Designing a minibinder for a Burkholderia lytic transglycosylase domain-containing protein

A protein surface that mixes aromatic and aliphatic side chains with polar and charged ones poses a double problem: a binder has to cover the nonpolar groups without leaving the polar ones cut off from both water and bonding partners. Such a site, largely helical, was the object of this design exercise on a lytic transglycosylase domain-containing protein from Burkholderia.

Target sequence: MAGCIVCDLDRYRIFLISVVILNSLLIGTNARADCIDDAAAYHHVNPALTRAIVSVESRFSPIAYHRNANGSEDIGLMQINSSWLPTLARFGVSRASLFNACVNAYVGTWILSQNISRLGLTWNAVGAYNAMSPSKRVQYARRVYAELFKFTPGATATQPVIPMAAEPAPSSNMASGLSVAETE

Starting minibinder, 72 residues: MRTAEEIFDREARGGNEAYLEMLRDLIIRAIRSKGGDASAIDENRPLTKEEFVYWFERYLKNSAFAKIFLGA

A model of the two together, with the target as the first chain:
């Protein structure tokens, strides 16, 4: 095969990956209610625990922002520290994108999942989300514990919803500019 | 599936008695939520491992509290 036009077969492999992604979207479309629950499921962490952390960190505000004494920043829904930005850049996550609630939720649940993997499913792992020192970890864990009852099934408190239409993680979806009409 | 003993041992390794106090408080809530009498539990100290296993098997096992708070 001498034609370089046919050498675009590698681009068809990228298109085939896109087709698999589309099929996955069709399977899951009816179950999604918001990004916090989807991010928790994705990283295999408890969604009620995740919602309790979101409540403690930002009161469900995607635009929450705090500048720390050491010059670092806590950004968005789950108060992601700016020290993560070099690591997150490898996944196409910028500082600005952390103000997107869905992106922030995926990053925050990823961090929580790493703590649980390292420390076990324990309140120490929950405390480690916020604090390095043992006493501050306990204080944080107790705050999350108290909030968790608001998000337990049968609780009377109304839970905020972060709709999926609030822009999911942009790196994966923005890369999918592929269309069915491209190769006719 | 996690055992009551595994749950207790992991929280004990957290290096702070407060984590064991949180387990005691969850047990008390579970007993009271089922209309039980929690007066046998000393609220001034953590449960021993044997006490936690006893109450877990009777009040927490297969409960929503165990799933949400303990991953059990």
């Amino acid at each position: 095969m001498a034609g370089c036009i046919v050498c675009d077969l590698d681009r068809y492999r990228i298109f085939l990956i896109s087709v698999v992604i589309l099929n996955s979207l069709l399977i899951g479309t009816n179950a999604r209610a918001d990004c916090i629950d989807d991010a928790a499921a994705y990283h295999h962490v408890n969604p009620a625990l995740t919602r309790a952390i979101v409540s403690v960190e930002s009161r469900f505000s995607p635009i929450a922002y705090h500048r720390n004494a050491n010059g670092s920043e806590d950004i968005g829904l789950m108060q992601i520290n700016s020290s993560w930005l070099p690591t997150l850049a490898r996944f196409g996550v910028s500082r600005a994108s952390l103000f997107n609630a869905c992106v922030n939720a995926y990053v925050g649940t990823w961090i929580l999942s790493q703590n649980i993997s390292r420390l076990g499913l324990t309140w120490n792992a929950v405390g480690a989300y916020n604090a390095m020192s043992p006493s501050k970890r306990v204080q944080y864990a107790r705050r999350v514990y108290a909030e968790l009852f608001k998000f337990t099934p049968g609780a009377t408190a109304t839970q905020p919803v972060i709709p999926m239409a609030a822009e999911p993680a942009p790196s994966s979806n923005m890369a999918s500019g592929l269309s069915v009409a491209e190769t006719e | 599936m996690r055992t009551a003993e595994e749950i207790f041992d992991r929280e004990a390794r957290g290096g702070n008695e407060a984590y064991l106090e949180m387990l005691r408080d969850l047990i008390i809530r579970a007993i009271r939520s089922k209309g039980g009498d929690a007066s046998a539990i000393d609220e001034n100290r953590p449960l021993t491992k044997e006490e936690f296993v006893y109450w877990f098997e009777r009040y927490l096992k297969n409960s929503a509290f165990a799933k949400i708070f303990l991953g059990a």

All structures and outcomes here came from a structural model, and are plausible predictions that no experiment has checked.

The starting binder met the target mainly through helices 2 and 4, with further contacts from helix 1 and the loop after it. Each mutant was compared with the parent sequence, meaning the best design up to that point.

1. F69I replaced an aromatic ring in binder helix 4 with a branched aliphatic side chain. Phe69 had rested against the target's Trp123, Tyr145, Leu148 and Phe149. Predicted affinity was essentially unchanged, and the parent sequence was kept. The binder shifted, leaving Ile69 with only Trp123 of those partners, while binder Phe65 gained a contact with target Thr152. This extra packing may have offset what the smaller residue gave up.

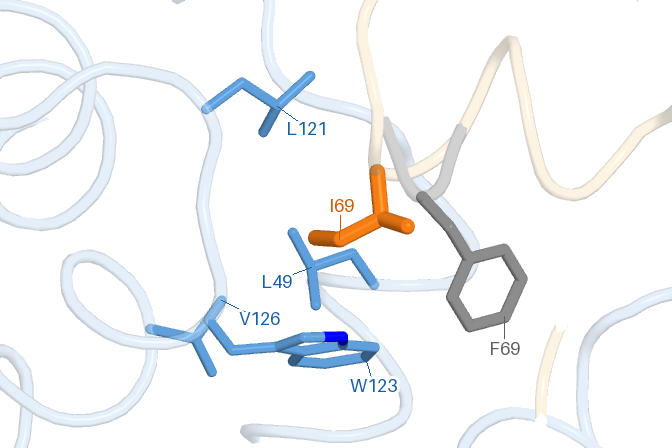
F69I near target Leu121 and Trp123, with the old binder laid onto the new pose, the old side chain in gray, the new one in orange and target residues in blue. The close-ups each come from a single predicted structure, whose polar contacts are dashed; the text counts only contacts that most of the models share.

2. Y19L put leucine in binder helix 2, where Tyr19 had packed against target Trp123, Asn124 and Val138 and formed a hydrogen bond to Asn124. The mutant had lower predicted affinity and was set aside. It could not be placed reliably on the target, so its contacts were unknown. Leucine lacks both the flat ring and the hydroxyl, and either loss could have mattered.

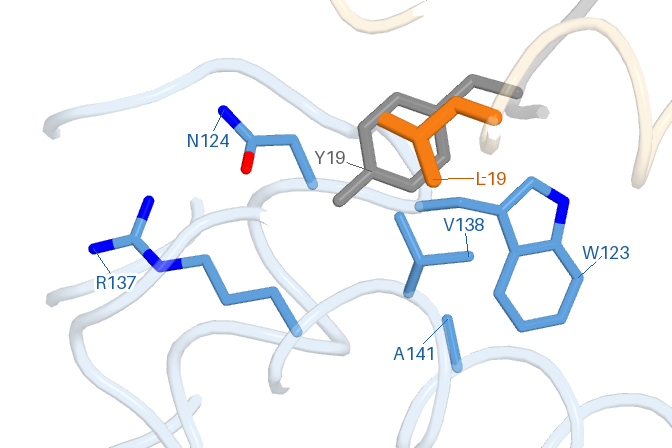
Y19L beside target Trp123, Asn124 and Val138.

3. F69L exchanged binder Phe69, the neighbor of target Trp123, Tyr145, Leu148 and Phe149, for leucine. Predicted affinity stayed about level, so the parent sequence stood. Leu69 only grazed target Leu121. Binder Phe65 again picked up target Thr152, while binder Asn16 lost its contact with target Val138. The ring at position 69 appeared dispensable when another nonpolar group took its place, perhaps because Phe65 compensated.

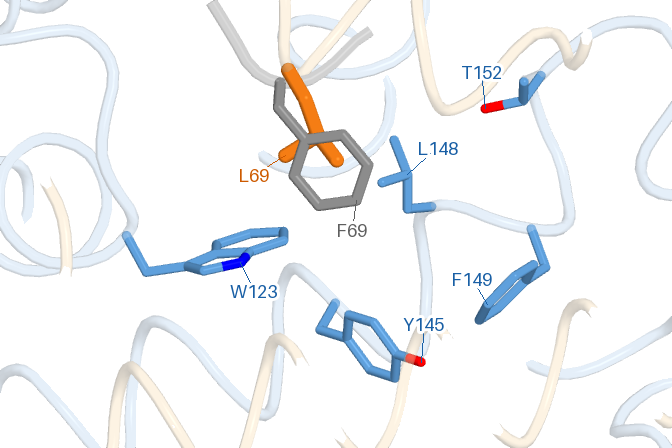
F69L with target Trp123, Tyr145, Leu148 and Phe149.

4. F69E introduced a carboxylate where binder Phe69 had met the same cluster of target aromatics and Leu148. This lowered predicted affinity, and the substitution was dropped. No dependable binding arrangement emerged. Since isoleucine and leucine had been tolerated, the likely difficulty was the charge, which is costly to strip of water beside a hydrophobic patch.

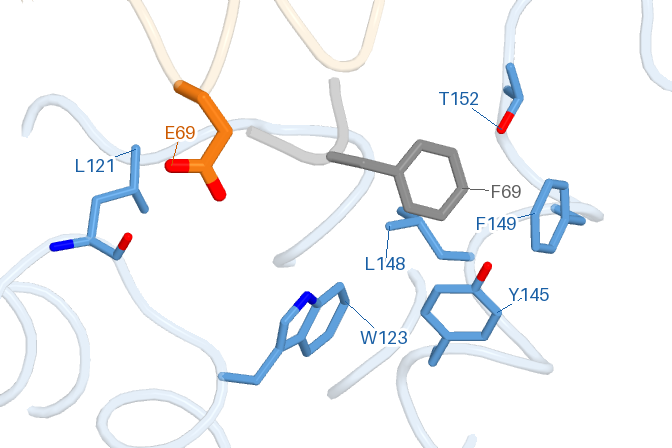
F69E laid onto the parent's pose, near target Trp123, Tyr145, Leu148 and Phe149.

5. D25Y placed a large aromatic residue in binder helix 2, where Asp25 had only brushed target Tyr145. Predicted affinity was lower than for the parent sequence, which was retained. The mutant's position on the target was uncertain. The ring may have crowded the interface, or the aspartate's charge may have helped in a way that its slight contact did not reveal.

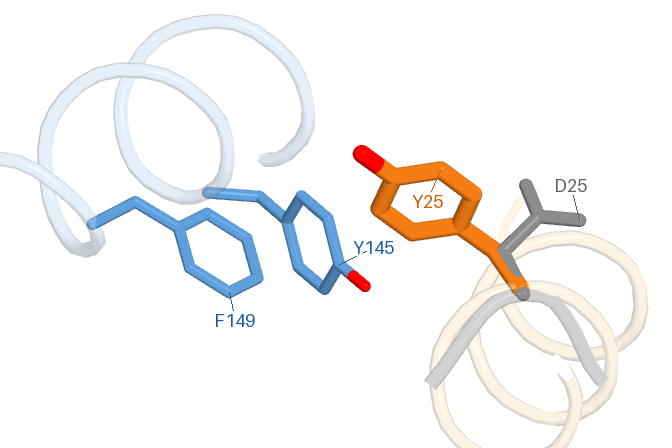
D25Y laid onto the parent's pose, beside target Tyr145 and Phe149.

6. Y19V shortened binder Tyr19, which had touched target Trp123 and Val138 and both packed against and hydrogen-bonded to Asn124. The result was lower predicted affinity, and the mutant was discarded. Its contacts could not be assigned. Valine, like leucine, suggested that an aliphatic group could not stand in for tyrosine's reach and polar tip. Its poor fit in helices may have added to the cost.

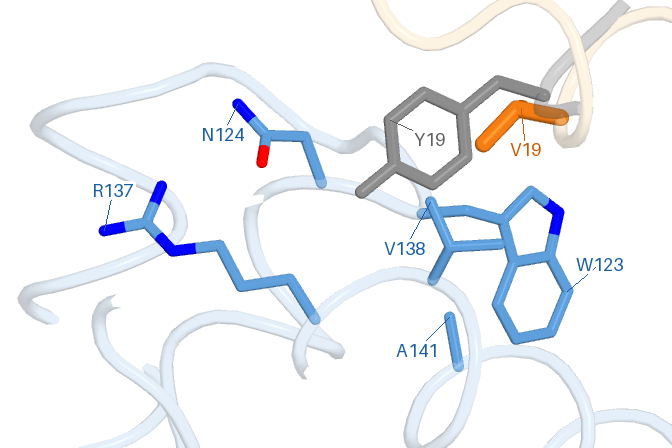
Y19V laid onto the parent's pose, with target Trp123, Asn124 and Val138.

7. G71S added a small polar side chain near the binder's C terminus, where Gly71 had lightly touched target Leu121. There was no appreciable change in predicted affinity, and glycine was kept. Ser71 made no lasting contact with the target, although binder Phe65 gained one with target Thr152. This loop position probably contributed little to the interface.

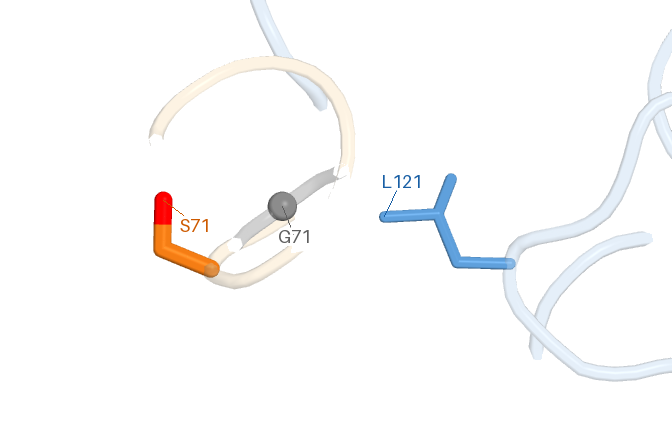
G71S near target Leu121.

8. M22E put an acidic residue in binder helix 2, where Met22 had lain among target Trp123, Ala141, Arg142 and Tyr145. Predicted affinity came out lower, leaving the parent sequence in place. The model found no convincing way to dock the mutant. Despite the nearby arginine, these surroundings were largely nonpolar and probably suited a flexible thioether better than a carboxylate.

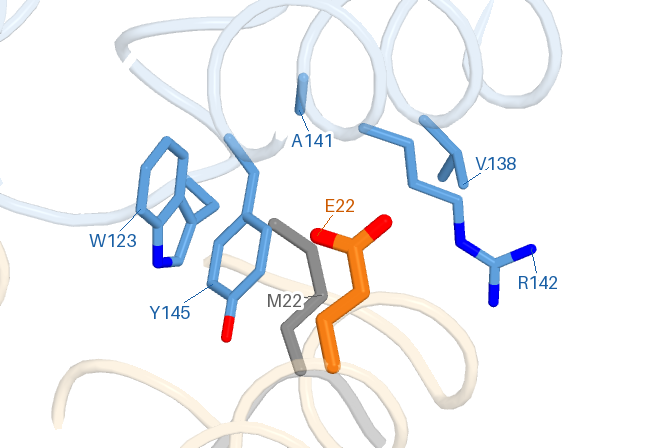
M22E laid onto the parent's pose, among target Trp123, Ala141, Arg142 and Tyr145.

9. A40K introduced a long, positively charged side chain into a binder loop, at an alanine that had made no consistent target contact. Predicted affinity was higher, and this mutant became the parent sequence. Lys40 had no regular partner on the target either, but binder Phe69 gained packing against target Thr152. The benefit may have been indirect, and the contacts did not show how it arose.

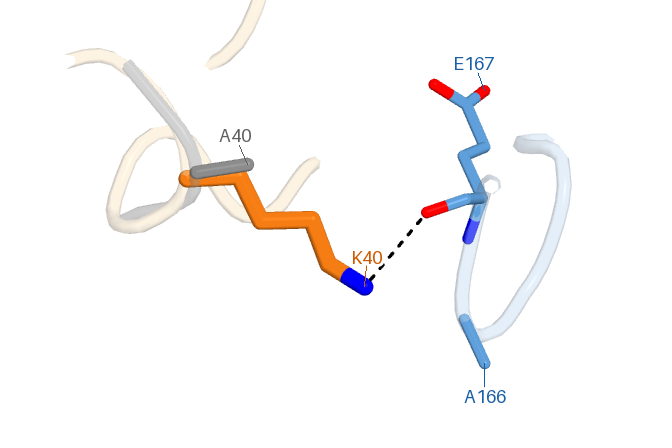
A40K with target Ala166 and Glu167, the old binder laid onto the new pose.

10. R29W, made in the parent sequence now carrying Lys40, replaced an arginine of binder helix 2 that had leaned on target Phe149. Predicted affinity was far lower, and arginine stayed. No trustworthy complex was obtained. Arginine can lie along an aromatic ring while keeping its charged end in water, an arrangement that the broad, rigid indole may have been unable to copy.

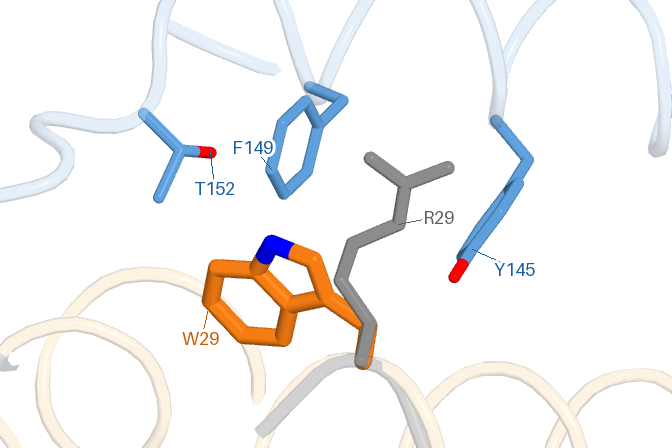
R29W laid onto the parent's pose, near target Tyr145, Phe149 and Thr152.

11. D25K reversed the charge of binder Asp25, which had made only glancing contact with target Tyr145. A much lower predicted affinity ruled out the substitution. How the mutant would sit was unresolved. Both lysine and tyrosine removed a negative charge and lengthened the side chain, so a short acidic residue seemed preferable here. Repulsion from target Arg142 may have been a further penalty for lysine.

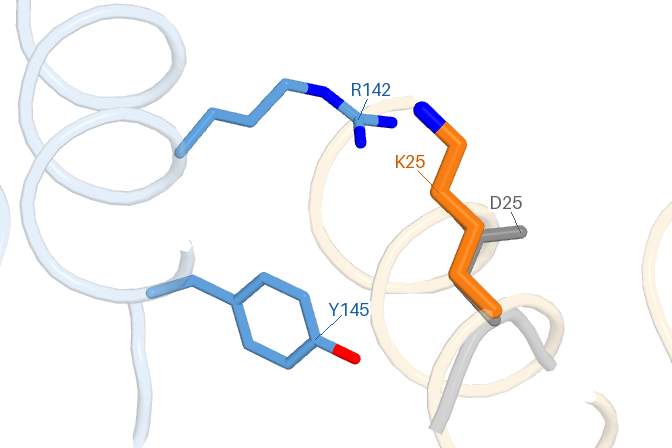
D25K laid onto the parent's pose, beside target Arg142 and Tyr145.

12. N16L altered the binder loop leading into helix 2, where Asn16 had packed against target Val138. The substitution gave lower predicted affinity and was not kept. The model yielded no reliable contacts for Leu16. Although leucine is a natural partner for valine, asparagine often supports turns and the starts of helices, and that role may have counted for more.

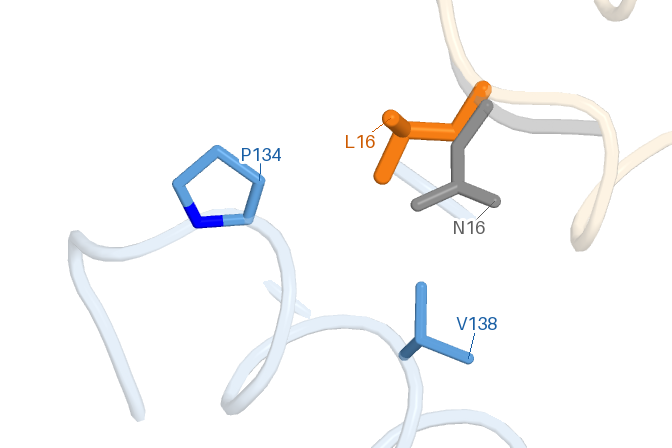
N16L near target Pro134 and Val138.

13. M22W enlarged the binder residue that had fitted between target Trp123, Ala141, Arg142 and Tyr145. Predicted affinity fell below that of the parent sequence, so Met22 remained. The mutant had no well-defined placement. Taken with M22E, this suggested that the position needed both nonpolar character and a suitable shape, with tryptophan probably too bulky.

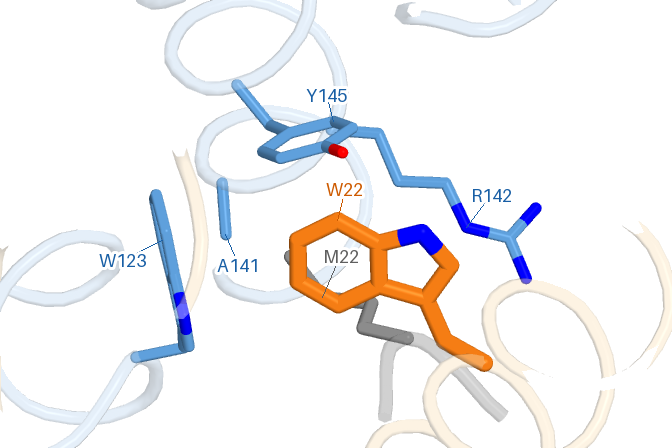
M22W among target Trp123, Ala141, Arg142 and Tyr145.

14. Y59L changed a tyrosine in binder helix 3 that had no persistent contact with the target. The mutant was far lower in predicted affinity and was abandoned. Its bound position could not be established, and no direct contact explained the loss. Tyr59 may have helped to maintain the fold that presented the binding helices.

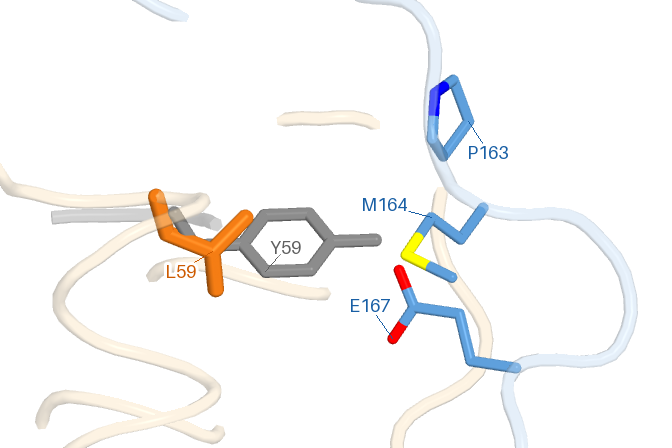
Y59L laid onto the parent's pose, with target Pro163, Met164 and Glu167.

15. N62G removed the side chain of Asn62, in the loop between binder helices 3 and 4, where it had lacked a stable target contact. Predicted affinity was far higher, and Gly62 joined Lys40 in the parent sequence. The glycine did not engage the target itself, but the binder shifted. Binder Arg2 now packed against target Leu121, binder Phe65 reached target Ala155, and the backbone of binder Ile68 hydrogen-bonded to target Asn46. Glycine permits backbone angles that other residues resist, and it may have let helix 4 settle more favorably.

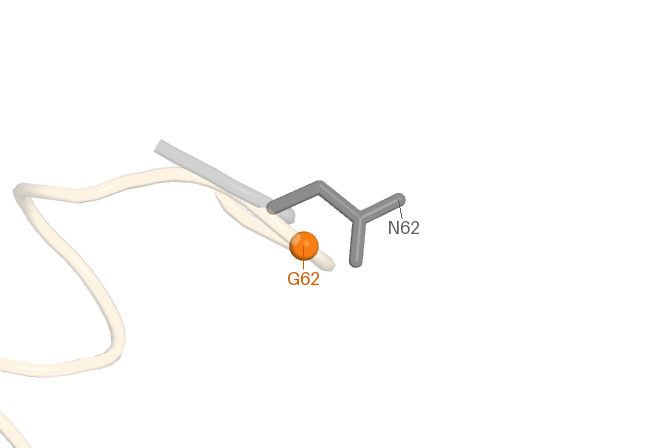
N62G in the binder, with no target residue close enough to be drawn.

16. E21Y replaced a glutamate in binder helix 2 that had formed a salt bridge with target Arg142. This made predicted affinity far lower, and the parent sequence was retained. The binder moved, and Tyr21 lay against target Ala165. Binder Asp25 gained packing and a hydrogen bond with target Tyr145, while binder Phe65 lost target Phe149. The new contacts apparently could not repay the loss of the charge pair and of that aromatic packing.

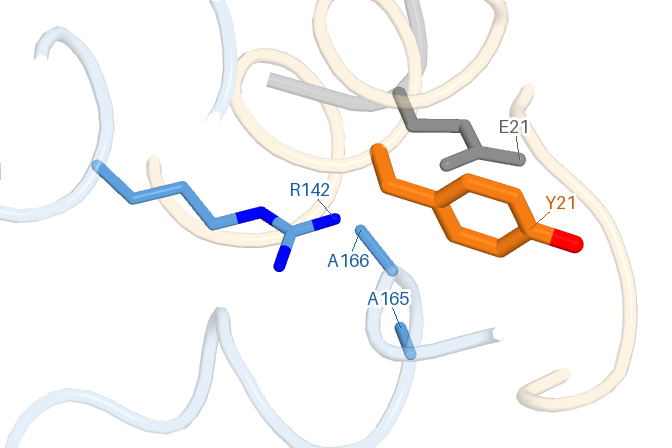
E21Y with target Arg142, Ala165 and Ala166.

The best design overall carried A40K and N62G. Its predicted affinity was far higher than that of the starting binder, and its interface was modelled with confidence.

Final sequence: MRTAEEIFDREARGGNEAYLEMLRDLIIRAIRSKGGDASKIDENRPLTKEEFVYWFERYLKGSAFAKIFLGA

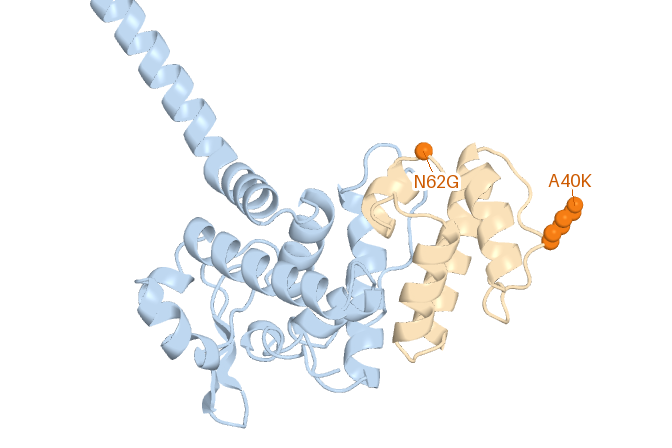
The final complex, with the target in pale blue, the binder in pale orange and the side chains that differ from the start as orange spheres.

The predictions favored a binder that covered the target's Trp123, Val138, Tyr145, Leu148 and Phe149 while pairing with the polar groups beside them. On binder helix 2, this meant a tyrosine at 19 to pack and hydrogen-bond to target Asn124, an acid at 21 facing target Arg142, a flexible nonpolar methionine at 22, a short acid at 25 and an arginine at 29 against target Phe149. Binder helix 4 supplied hydrophobic cover through Phe65, Ile68 and position 69, where phenylalanine, isoleucine and leucine served about equally in the starting design. Binder Arg2, Glu11 and Leu26 also contacted the target in the final model but, like Phe65 and Ile68, were never varied.

The predictions disfavored a negative charge at binder positions 22 and 69, aliphatic replacements at 19, large aromatics at 21, 22, 25 and 29, lysine at 25, and leucine in place of Asn16 or Tyr59. They favored keeping the side chains that already met the target, together with lysine at 40 and glycine at 62 in loops outside the contact surface.